Q: The target is a bacterial transposase IS200-like domain-containing protein: MTRPLRIEYPDAFYHVMTRGNARLPIFEDDSDREGFLALLGTVSDRFNFVFHSFILMGNHYHLLLETPDANLSAGMRHINGVYTQSFNRRHGRSGHVFQGRYKAILVDAEL

The starting antibody Fv, with heavy (HC) and light (LC) chains each numbered sequentially, is: VH: QITLKESGPTLVKPTQTLTLTCTFSGFSSNDARIIVSWIRQPPGKALEWLASILWNDRKVYNPSLKSRLTVTKDTSKNQVVLTMTNMDPVDTATYYCARFYETAFDYWGQGTLVTVSS VL: DIQMTQSPSSLSTSVGDRVTITCRASQDIDDSLAWYQQKPGKAPKLLIYDASNLASGVASRFSGSGSGTDFTFTISSLQPEDVATYFCQQSRRMSFTFGQGTKLEIK

Co-folded model of the target and the binder:
């Protein structure tokens, strides 16, 4: 099966998708979604990510973003790590929220 | 039948501009899993990545050399061209064109030794 | 940039011996590491990709392991044709960076 490029470089554009563990919900209410969006704002400030669009589904999310500082992995680790802590705290749970690491596909800026 | 071959001058005087052409076959430079790159190796020293060009014509350069480098591609000719300005004797090296496929450089040209000398 | 440090810089050993070469990345690159063989006057040849996967057509005596920052390359039983320089390369981020190489010789 074709493996997506894993390479990071300045100003790369990505379509990112992350799915919940065992396809369980990762957003159980609008407060979860609002918390996730606030986290994207924090990541934009800390990692210099530029988020162009997002889709927050019940058991996965999609992001279209660019990485001026070539740091996709670092920013995504922060998003998923912090969100996992917040979700588990809000819902009285422990363990993994997401199934493995995010998937990313390099895309053309014109898309 | 994937091949890459470097061509261009083998002797360049200091301050001159070097132009090298990579001619390849067996793959497309428009494939989104492929990055064509230029890498050099001074005699007896480590490999140094110079520049890459992606399927969408995006160019990425070694920051320490960026002001001296230009990479372009001509998809119809299966060619990638490197230009390096203001050559100096320390730039004497074997210059390689290589294909990065998904996770590694799986095919390399034979390399061309470029000597910079008065 | 992500620096790659190889050890040892040179190694002289006997046919049939087990050879171990290490590579350390200056930051976490998970499994984004490749190993290459380069014989004098020749282009590099890919041996291992993604830290542990054997490239097509490469002999099974070659192997790789590790993740994160510490990686190991092994030749299980050295053969005369294995005289070469071996080096690692991180493929997580451009600038692509290479280890300085390990020159392998036979006593």
């Amino acid at each position: 099966m074709t493996r997506p490029l894993r390479i990071e470089y300045p100003d790369a554009f990505y379509h990112v998708m992350t799915r919940g563990n065992a396809r369980l919900p990762i957003f159980e209410d609008d407060s979860d979604r609002e918390g996730f969006l606030a986290l994207l704002g924090t990541v934009s400030d800390r990692f210099n990510f530029v988020f162009h669009s997002f889709i927050l589904m019940g058991n996965h999310y999609h992001l279209l973003l660019e990485t001026p500082d070539a740091n996709l992995s670092a920013g995504m680790r922060h998003i998923n790590g912090v969100y996992t802590q917040s979700f588990n705290r809000r819902h009285g749970r422990s363990g993994h929220v997401f199934q493995g690491r995010y998937k990313a596909i390099l895309v053309d800026a014109e898309l | 039948q994937i091949t890459l071959k470097e061509s261009g001058p083998t002797l360049v005087k200091p301050t001159q501009t070097l132009t090298l052409t990579c001619t390849f076959s067996g793959f497309s430079s428009n494939d989104a899993r492929i990055i064509v790159s230029w890498i050099r190796q001074p005699p007896g020293k480590a490999l140094e990545w110079l520049a890459s060009i992606l399927w969408n014509d995006r160019k990425v350069y070694n920051p320490s050399l960026k002001s001296r480098l230009t990479v372009t591609k001509d998809t119809s000719k299966n060619q990638v061209v490197l230009t390096m300005t203001n050559m100096d004797p320390v730039d004497t090296a074997t210059y390689y064109c290589a294909r990065f496929y998904e996770t590694a450089f799986d095919y390399w040209g034979q390399g061309t030794l470029v000597t910079v000398s008065s | 940039d992500i620096q790659m440090t190889q050890s040892p810089s040179s190694l002289s050993t006997s046919v049939g011996d087990r050879v171990t070469i290490t590579c350390r990345a200056s930051q976490d690159i998970d499994d984004s590491l490749a190993w290459y063989q380069q014989k004098p006057g020749k282009a590099p040849k890919l041996l291992i990709y993604d830290a542990s996967n054997l490239a097509s057509g490469v002999a099974s005596r070659f192997s790789g392991s590790g993740s994160g920052t510490d990686f190991t390359f092994t030749i299980s039983s050295l053969q005369p044709e294995d005289v070469a320089t071996y080096f690692c390369q991180q493929s997580r981020r451009m600038s692509f960076t290479f280890g300085q190489g390990t020159k392998l010789e036979i006593k």

A: All structures and binding effects discussed here are computed predictions, not experimental findings.

Q: Could HC R58Q with LC S91R weaken the interaction with the target?

A: Unlikely; predicted binding stays similar, so the starting design remains the template. HC Gln58 gives up arginine's salt bridge to target Asp11 but still lies against target Tyr9, adding a hydrogen bond there. LC Arg91 hydrogen-bonds to the backbone of target Arg6, yet sits near the like-charged target Arg3, and LC Asp31 loses its bridge to Arg6. Gains and losses may cancel.

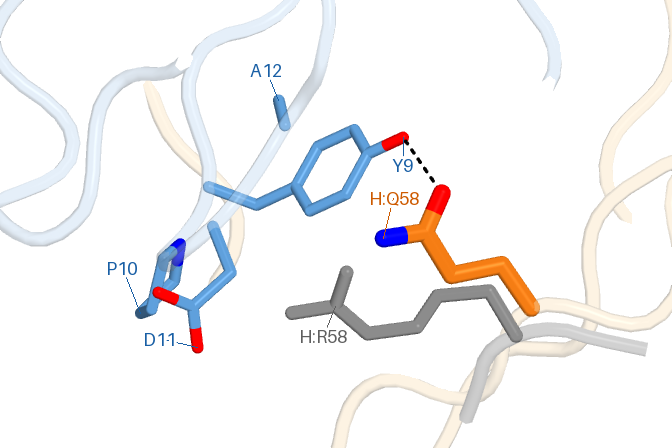
HC R58Q, with the old side chain gray, the new one orange, and target Tyr9, Pro10 and Asp11 blue. Throughout, dashed lines are the polar contacts of just the one model drawn; the text goes by what most predictions agree on, which may be fewer bonds.

Q: What is your verdict on HC R58F with LC D30A: a help, a hindrance, or neither?

A: A major predicted hindrance, with no reliable placement on the target. The changes remove the salt bridges from HC Arg58 to target Asp11 and from LC Asp30 to target Arg101. Either loss could matter.

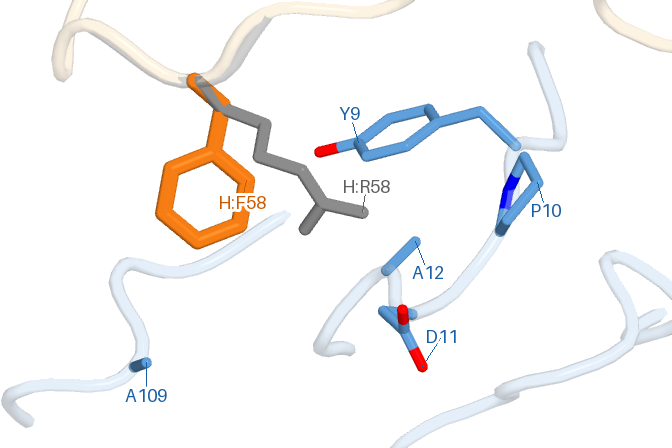
HC R58F overlaid on the template's pose, near target Tyr9 and Asp11.

Q: Is HC R58K/V60L deleterious to binding?

A: No, it is predicted to be neutral, and the template stands. Both new CDR-H2 side chains still rest against target Tyr9, although lysine loses arginine's bonds to target Pro10 and Asp11. Covering the tyrosine ring seems to matter more than those polar contacts.

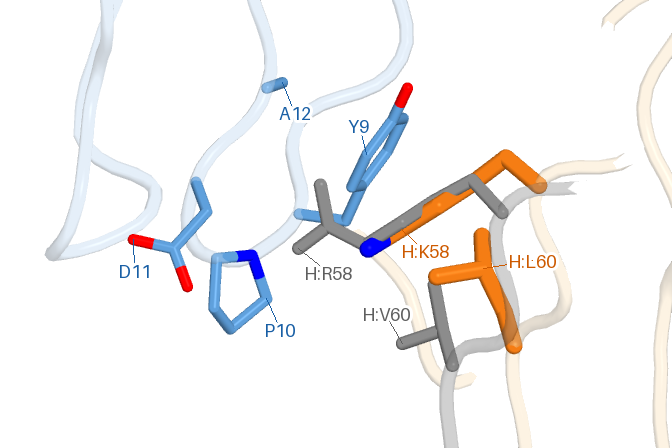
HC R58K/V60L beside target Tyr9, Pro10 and Asp11.

Q: Any binding penalty from HC T103Q?

A: None; it's a predicted bonus, and this mutant becomes the template. In CDR-H3, Thr103 only grazes target Arg3. The longer glutamine lies along target Arg6 and hydrogen-bonds to its backbone, which plausibly explains the gain. HC Tyr101 also settles against target Thr2, while LC Met94 loses contact with target Ile7.

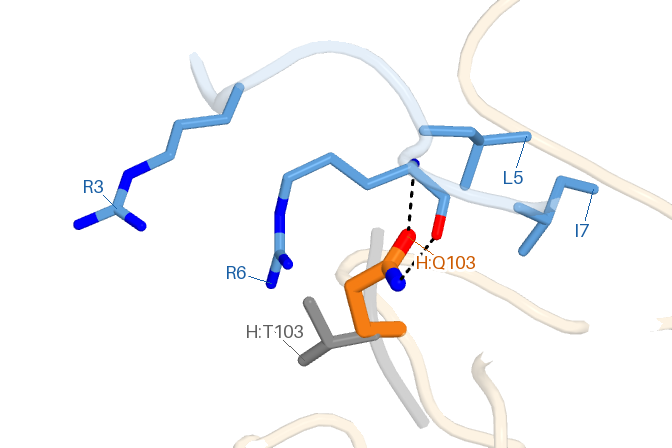
HC T103Q with target Arg3, Leu5, Arg6 and Ile7.

Q: Relative to the template, would HC Y101Q/Q103K with LC R92W be expected to raise or lower binding?

A: Lower it sharply, the prediction says, and no dependable complex emerges. The changes replace the partners of target Thr2 and Arg6, plus LC Arg92, which pairs backbone to backbone with target Glu8. Lysine near Arg6 may be repelled and tryptophan may be too bulky, but neither effect is isolated.

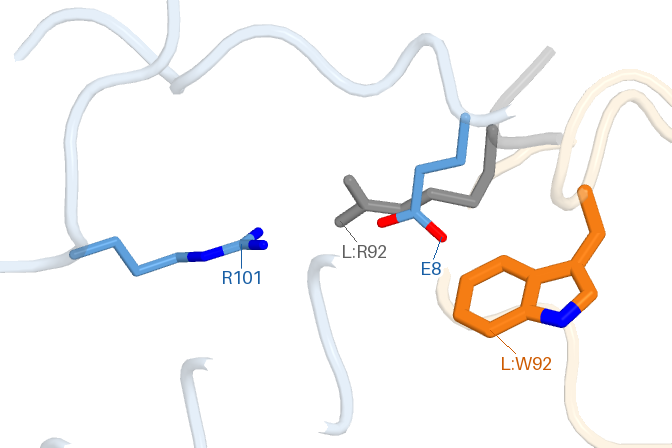
LC R92W with target Glu8 and Arg101.

Q: Could HC R33N/V60G/E102Y weaken the interaction?

A: Yes, it is expected to weaken it greatly. HC Asn33 meets target Leu5, which arginine only brushes, and HC Tyr102 expands glutamate's contact with target Thr2 into packing and hydrogen bonds along the N-terminus. However, HC Gly60 leaves target Tyr9, and HC Tyr101 no longer packs against Thr2. Those losses, or glycine's flexibility, may outweigh the new contacts.

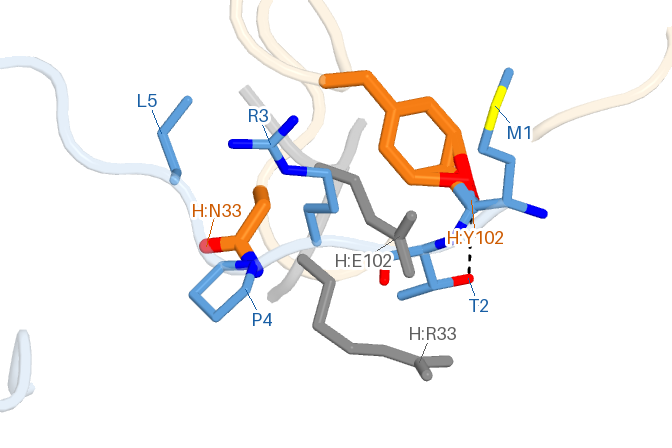
HC R33N/E102Y beside target Met1 through Leu5.

Q: Is HC R33Q/Q103L a help, a hindrance, or neither?

A: A hindrance, as modelled. HC position 33 loses an already faint contact. HC Leu103 only skims target Arg6, and its side chain cannot make glutamine's hydrogen bond. Neighbouring CDR-H3 residues also lose their packing against target Thr2 and Leu5, so Gln103 may help seat the loop.

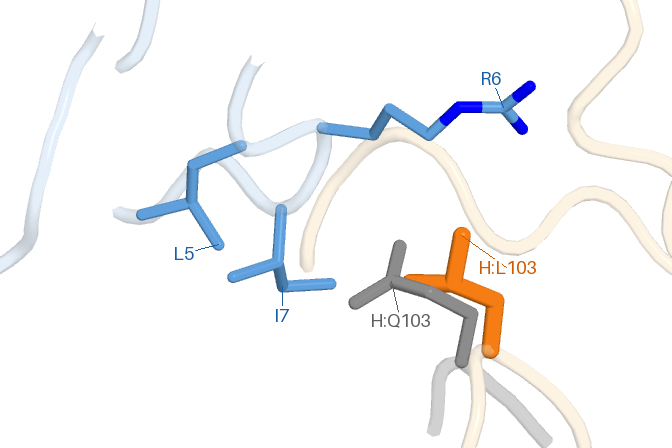
HC Q103L with target Leu5, Arg6 and Ile7.

Q: Is HC R33F/Y101E with LC R93I deleterious?

A: Yes, severely so in the prediction, which leaves the binding mode uncertain. LC Arg93 forms a salt bridge with target Glu8 and a hydrogen bond to the backbone of target Ala70; an isoleucine side chain can do neither. The HC Tyr101 ring against target Thr2 goes too, so the blame cannot be assigned to one change.

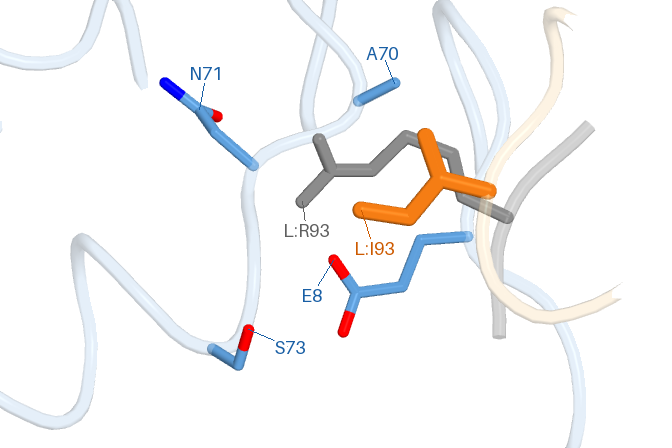
LC R93I with target Glu8, Ala70, Asn71 and Ser73.

Q: Any binding penalty from HC R58F with LC R92K?

A: None; it's a computed bonus, and both changes enter the template. HC Phe58 drops arginine's contacts with target Asp11 but stays against target Tyr9, a natural partner for an aromatic ring. LC Lys92 keeps the backbone pairing with target Glu8 and adds a hydrogen bond to target Ser73, though it remains near the positive target Arg101. Either change could supply the gain. Since Phe58 is acceptable here, suspicion for the earlier setback shifts toward LC D30A.

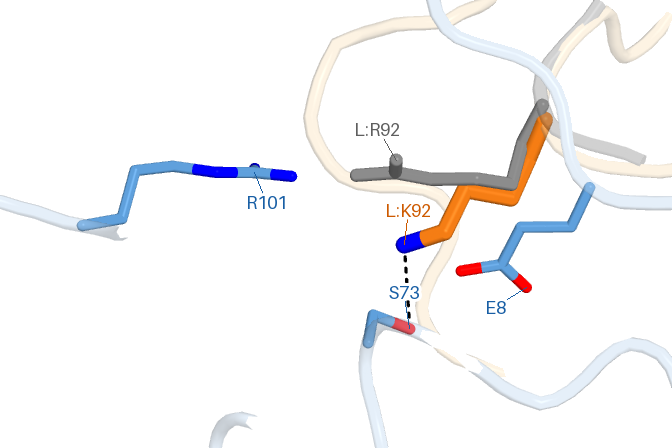
LC R92K with target Glu8, Ser73 and Arg101.

Q: Would HC F58Q with LC M94N be expected to raise or lower binding?

A: Lower it, by a large predicted margin. HC Gln58 still contacts target Tyr9 and adds hydrogen bonds. LC Asn94 keeps the backbone bond to target Glu8, but touches target Ile7 instead of Tyr9. Replacing both hydrophobic neighbours of that ring with amides probably costs more than the new bonds return.

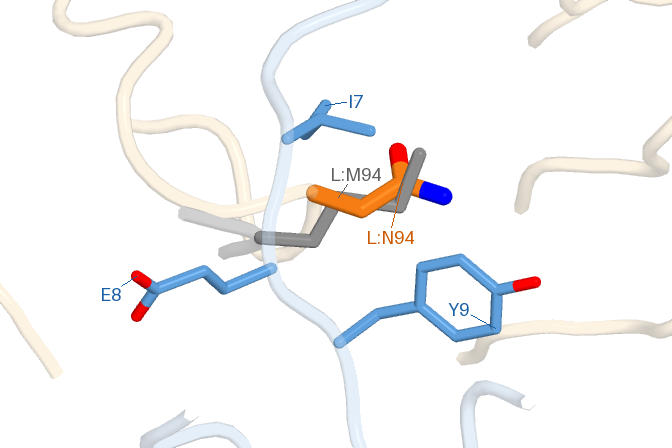
LC M94N with target Ile7, Glu8 and Tyr9.

Q: Could HC Q103T weaken the interaction?

A: Yes, the prediction is weaker binding. Threonine rests against target Arg3 and gives up glutamine's packing and backbone hydrogen bond at target Arg6. HC Glu102 gains a bond to the Arg3 backbone and LC Met94 regains target Ile7, apparently without making up the difference. This reversal supports the value of HC Gln103.

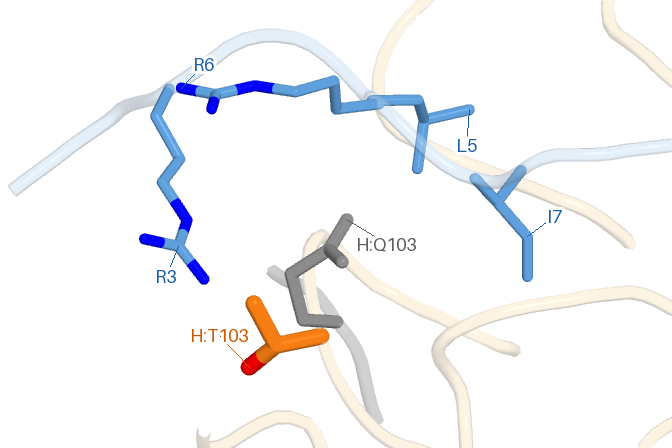
HC Q103T with target Arg3, Leu5, Arg6 and Ile7.

Q: What is your verdict on HC L54Y/F58Y with LC D30K?

A: A large hindrance in the modelling, with no trustworthy bound arrangement. LC Lys30 puts a positive charge where aspartate pairs with target Arg101, and the larger HC tyrosines might crowd target Tyr9, which leucine and phenylalanine both contact. The charge explanation fits the LC D30A mutant, though neither mutant isolates it.

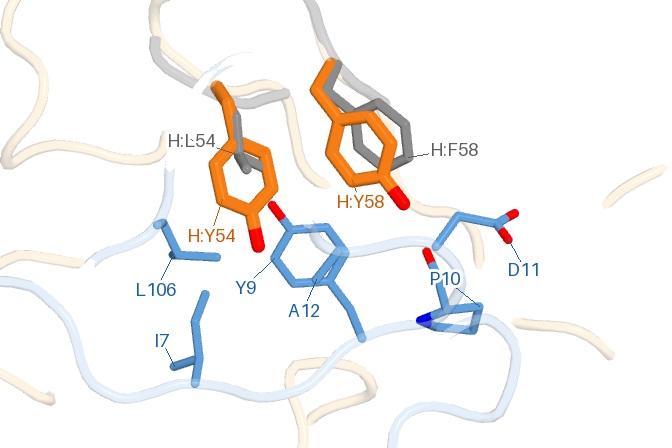
HC L54Y/F58Y overlaid on the template's pose, near target Ile7, Tyr9 and Asp11.

Q: Is HC Q103D with LC D50Y/M94E deleterious?

A: Yes, it is predicted to be strongly deleterious, and its placement is unresolved. Target Arg6 loses both HC Gln103 and its salt bridge with LC Asp50, while a charge replaces the LC methionine beside target Tyr9. Adding acids near an arginine-rich segment does not seem to compensate.

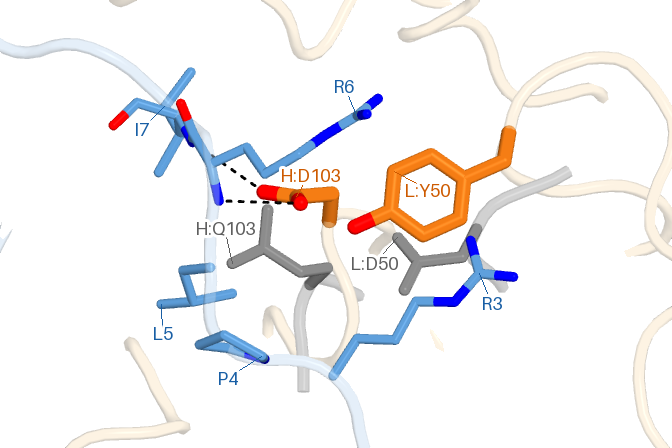
HC Q103D and LC D50Y beside target Arg3 through Ile7.

Q: Any binding penalty from LC D30E?

A: None is predicted, and no bonus either, so the template keeps aspartate. Glutamate preserves the salt bridge to target Arg101, and LC Lys92 picks up one with target Glu8. Charge seems to count for more than length at this CDR-L1 position.

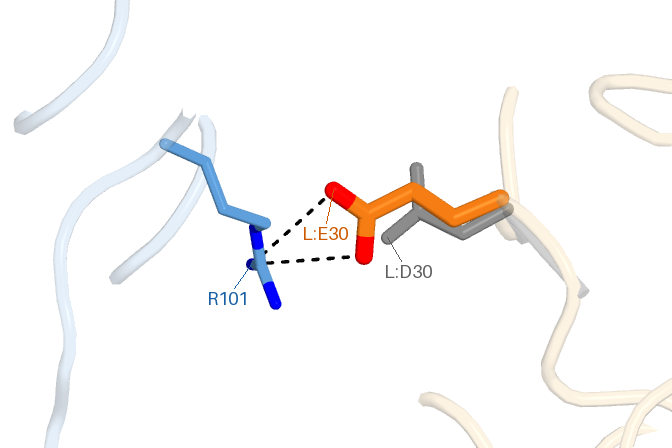
LC D30E with target Arg101.

Q: Relative to the template, would LC M94R raise or lower binding?

A: It is expected to lower it steeply, with no convincing docked structure. LC Met94 pairs its backbone with target Glu8 and lays its side chain against target Tyr9. Arginine could in principle make the same backbone bond, so its charge and bulk in this largely hydrophobic spot are the likely trouble.

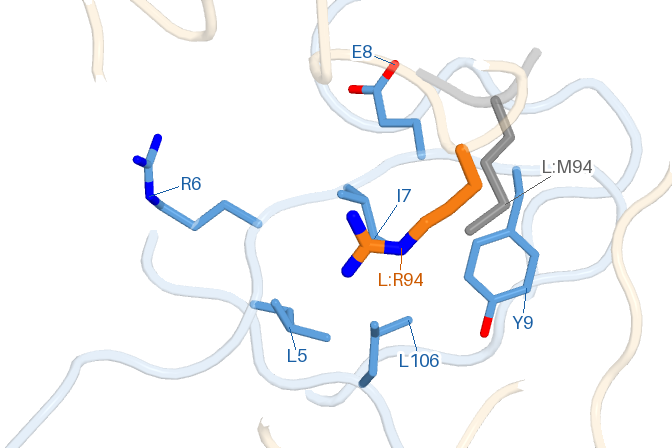
LC M94R overlaid on the template's pose, near target Ile7, Glu8 and Tyr9.

Q: Could HC L54I/Q103F with LC K92N weaken the interaction?

A: Yes, predicted binding falls a long way, and the new contacts cannot be trusted. HC Phe103 lacks the amide that bonds to target Arg6, HC Ile54 alters the branching beside target Tyr9, and LC Asn92 may be too short to reach target Ser73. Any of these could contribute.

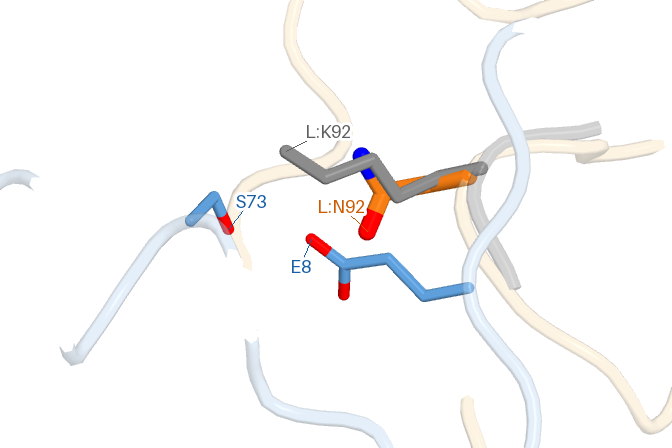
LC K92N overlaid on the template's pose, near target Glu8 and Ser73.

Q: Is HC Q103L with LC S91D/M94V a help, a hindrance, or neither?

A: A severe computed hindrance, without a well-defined complex. HC Leu103 again removes the amide facing target Arg6. LC Asp91 brings a charge where serine lightly touches target Arg6 and Ile7, and LC Val94 may lack methionine's reach toward target Tyr9.

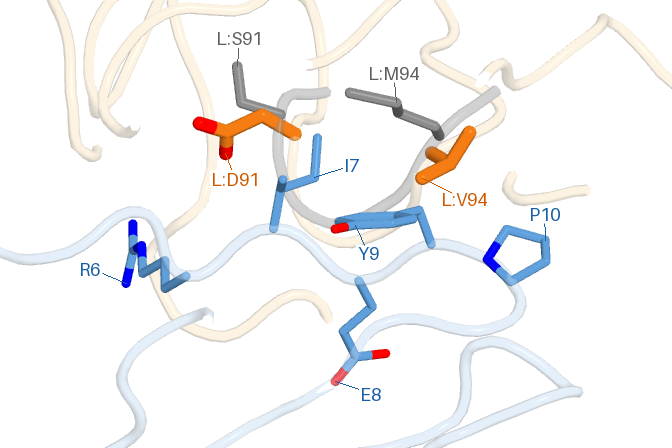
LC S91D/M94V beside target Arg6 through Pro10.

Q: Is HC I35L/N56S/E102A deleterious to binding?

A: No; it is predicted to be advantageous and becomes the template. HC Leu35 keeps isoleucine's contact with target Leu5 and also reaches target Ile7. HC Ser56 stays against target Asp108, as asparagine does, while HC Ala102 gives up target Thr2 and only grazes target Met1. Fuller hydrophobic packing is a plausible cause, but the three changes are not separated.

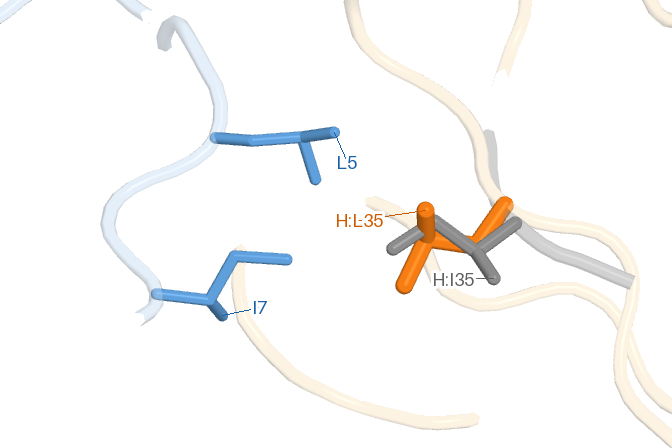
HC I35L with target Leu5 and Ile7.

Q: Which design comes out best overall?

A: The one carrying HC I35L/N56S/R58F/E102A/T103Q and LC R92K. It has a confidently modelled interface and is predicted to bind far better than the start. Its sequence is: VH: QITLKESGPTLVKPTQTLTLTCTFSGFSSNDARILVSWIRQPPGKALEWLASILWSDFKVYNPSLKSRLTVTKDTSKNQVVLTMTNMDPVDTATYYCARFYAQAFDYWGQGTLVTVSS VL: DIQMTQSPSSLSTSVGDRVTITCRASQDIDDSLAWYQQKPGKAPKLLIYDASNLASGVASRFSGSGSGTDFTFTISSLQPEDVATYFCQQSKRMSFTFGQGTKLEIK

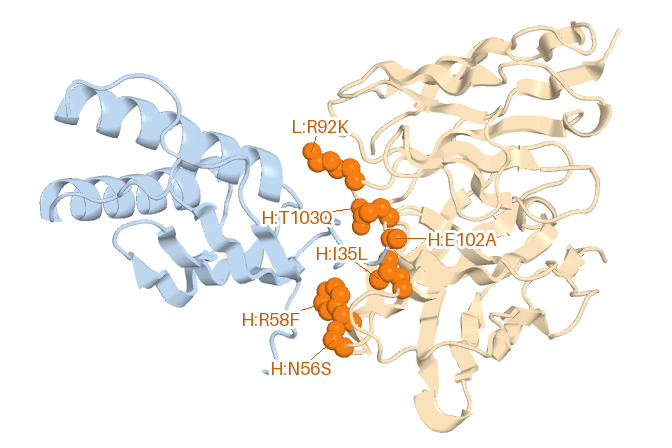
The final complex, with the target pale blue, the binder pale orange, and side chains that differ from the start as orange spheres.

Q: What does this target want from a binder?

A: The predictions favor hydrophobic cover for the target's N-terminal loop. HC Leu35 and Phe100 meet target Leu5 and Ile7, with LC Phe96 also on Ile7. HC Leu54, Phe58 and Val60 join LC Met94 around target Tyr9, although HC position 58 also tolerates polar side chains in some settings. HC Trp55 covers target Leu106 and Val107.

They also favor hydrogen bonds to that loop's backbone, from a glutamine at HC 103 to target Arg6 and from the main chain of LC Lys92 and Met94 to target Glu8. LC Arg93 supplies a positive partner for Glu8, and LC Lys92 reaches target Ser73. An acid at LC 30 seems worth keeping, though its bridge to target Arg101 is not among the final model's contacts.

The predictions disfavor threonine at HC 103 and arginine at LC 94, and every combination that replaces HC Gln103 or LC Met94 also fares worse. More tentatively, they argue against glycine at HC 60, removing LC Arg93, and trading hydrophobic packing around target Tyr9 for extra hydrogen bonds.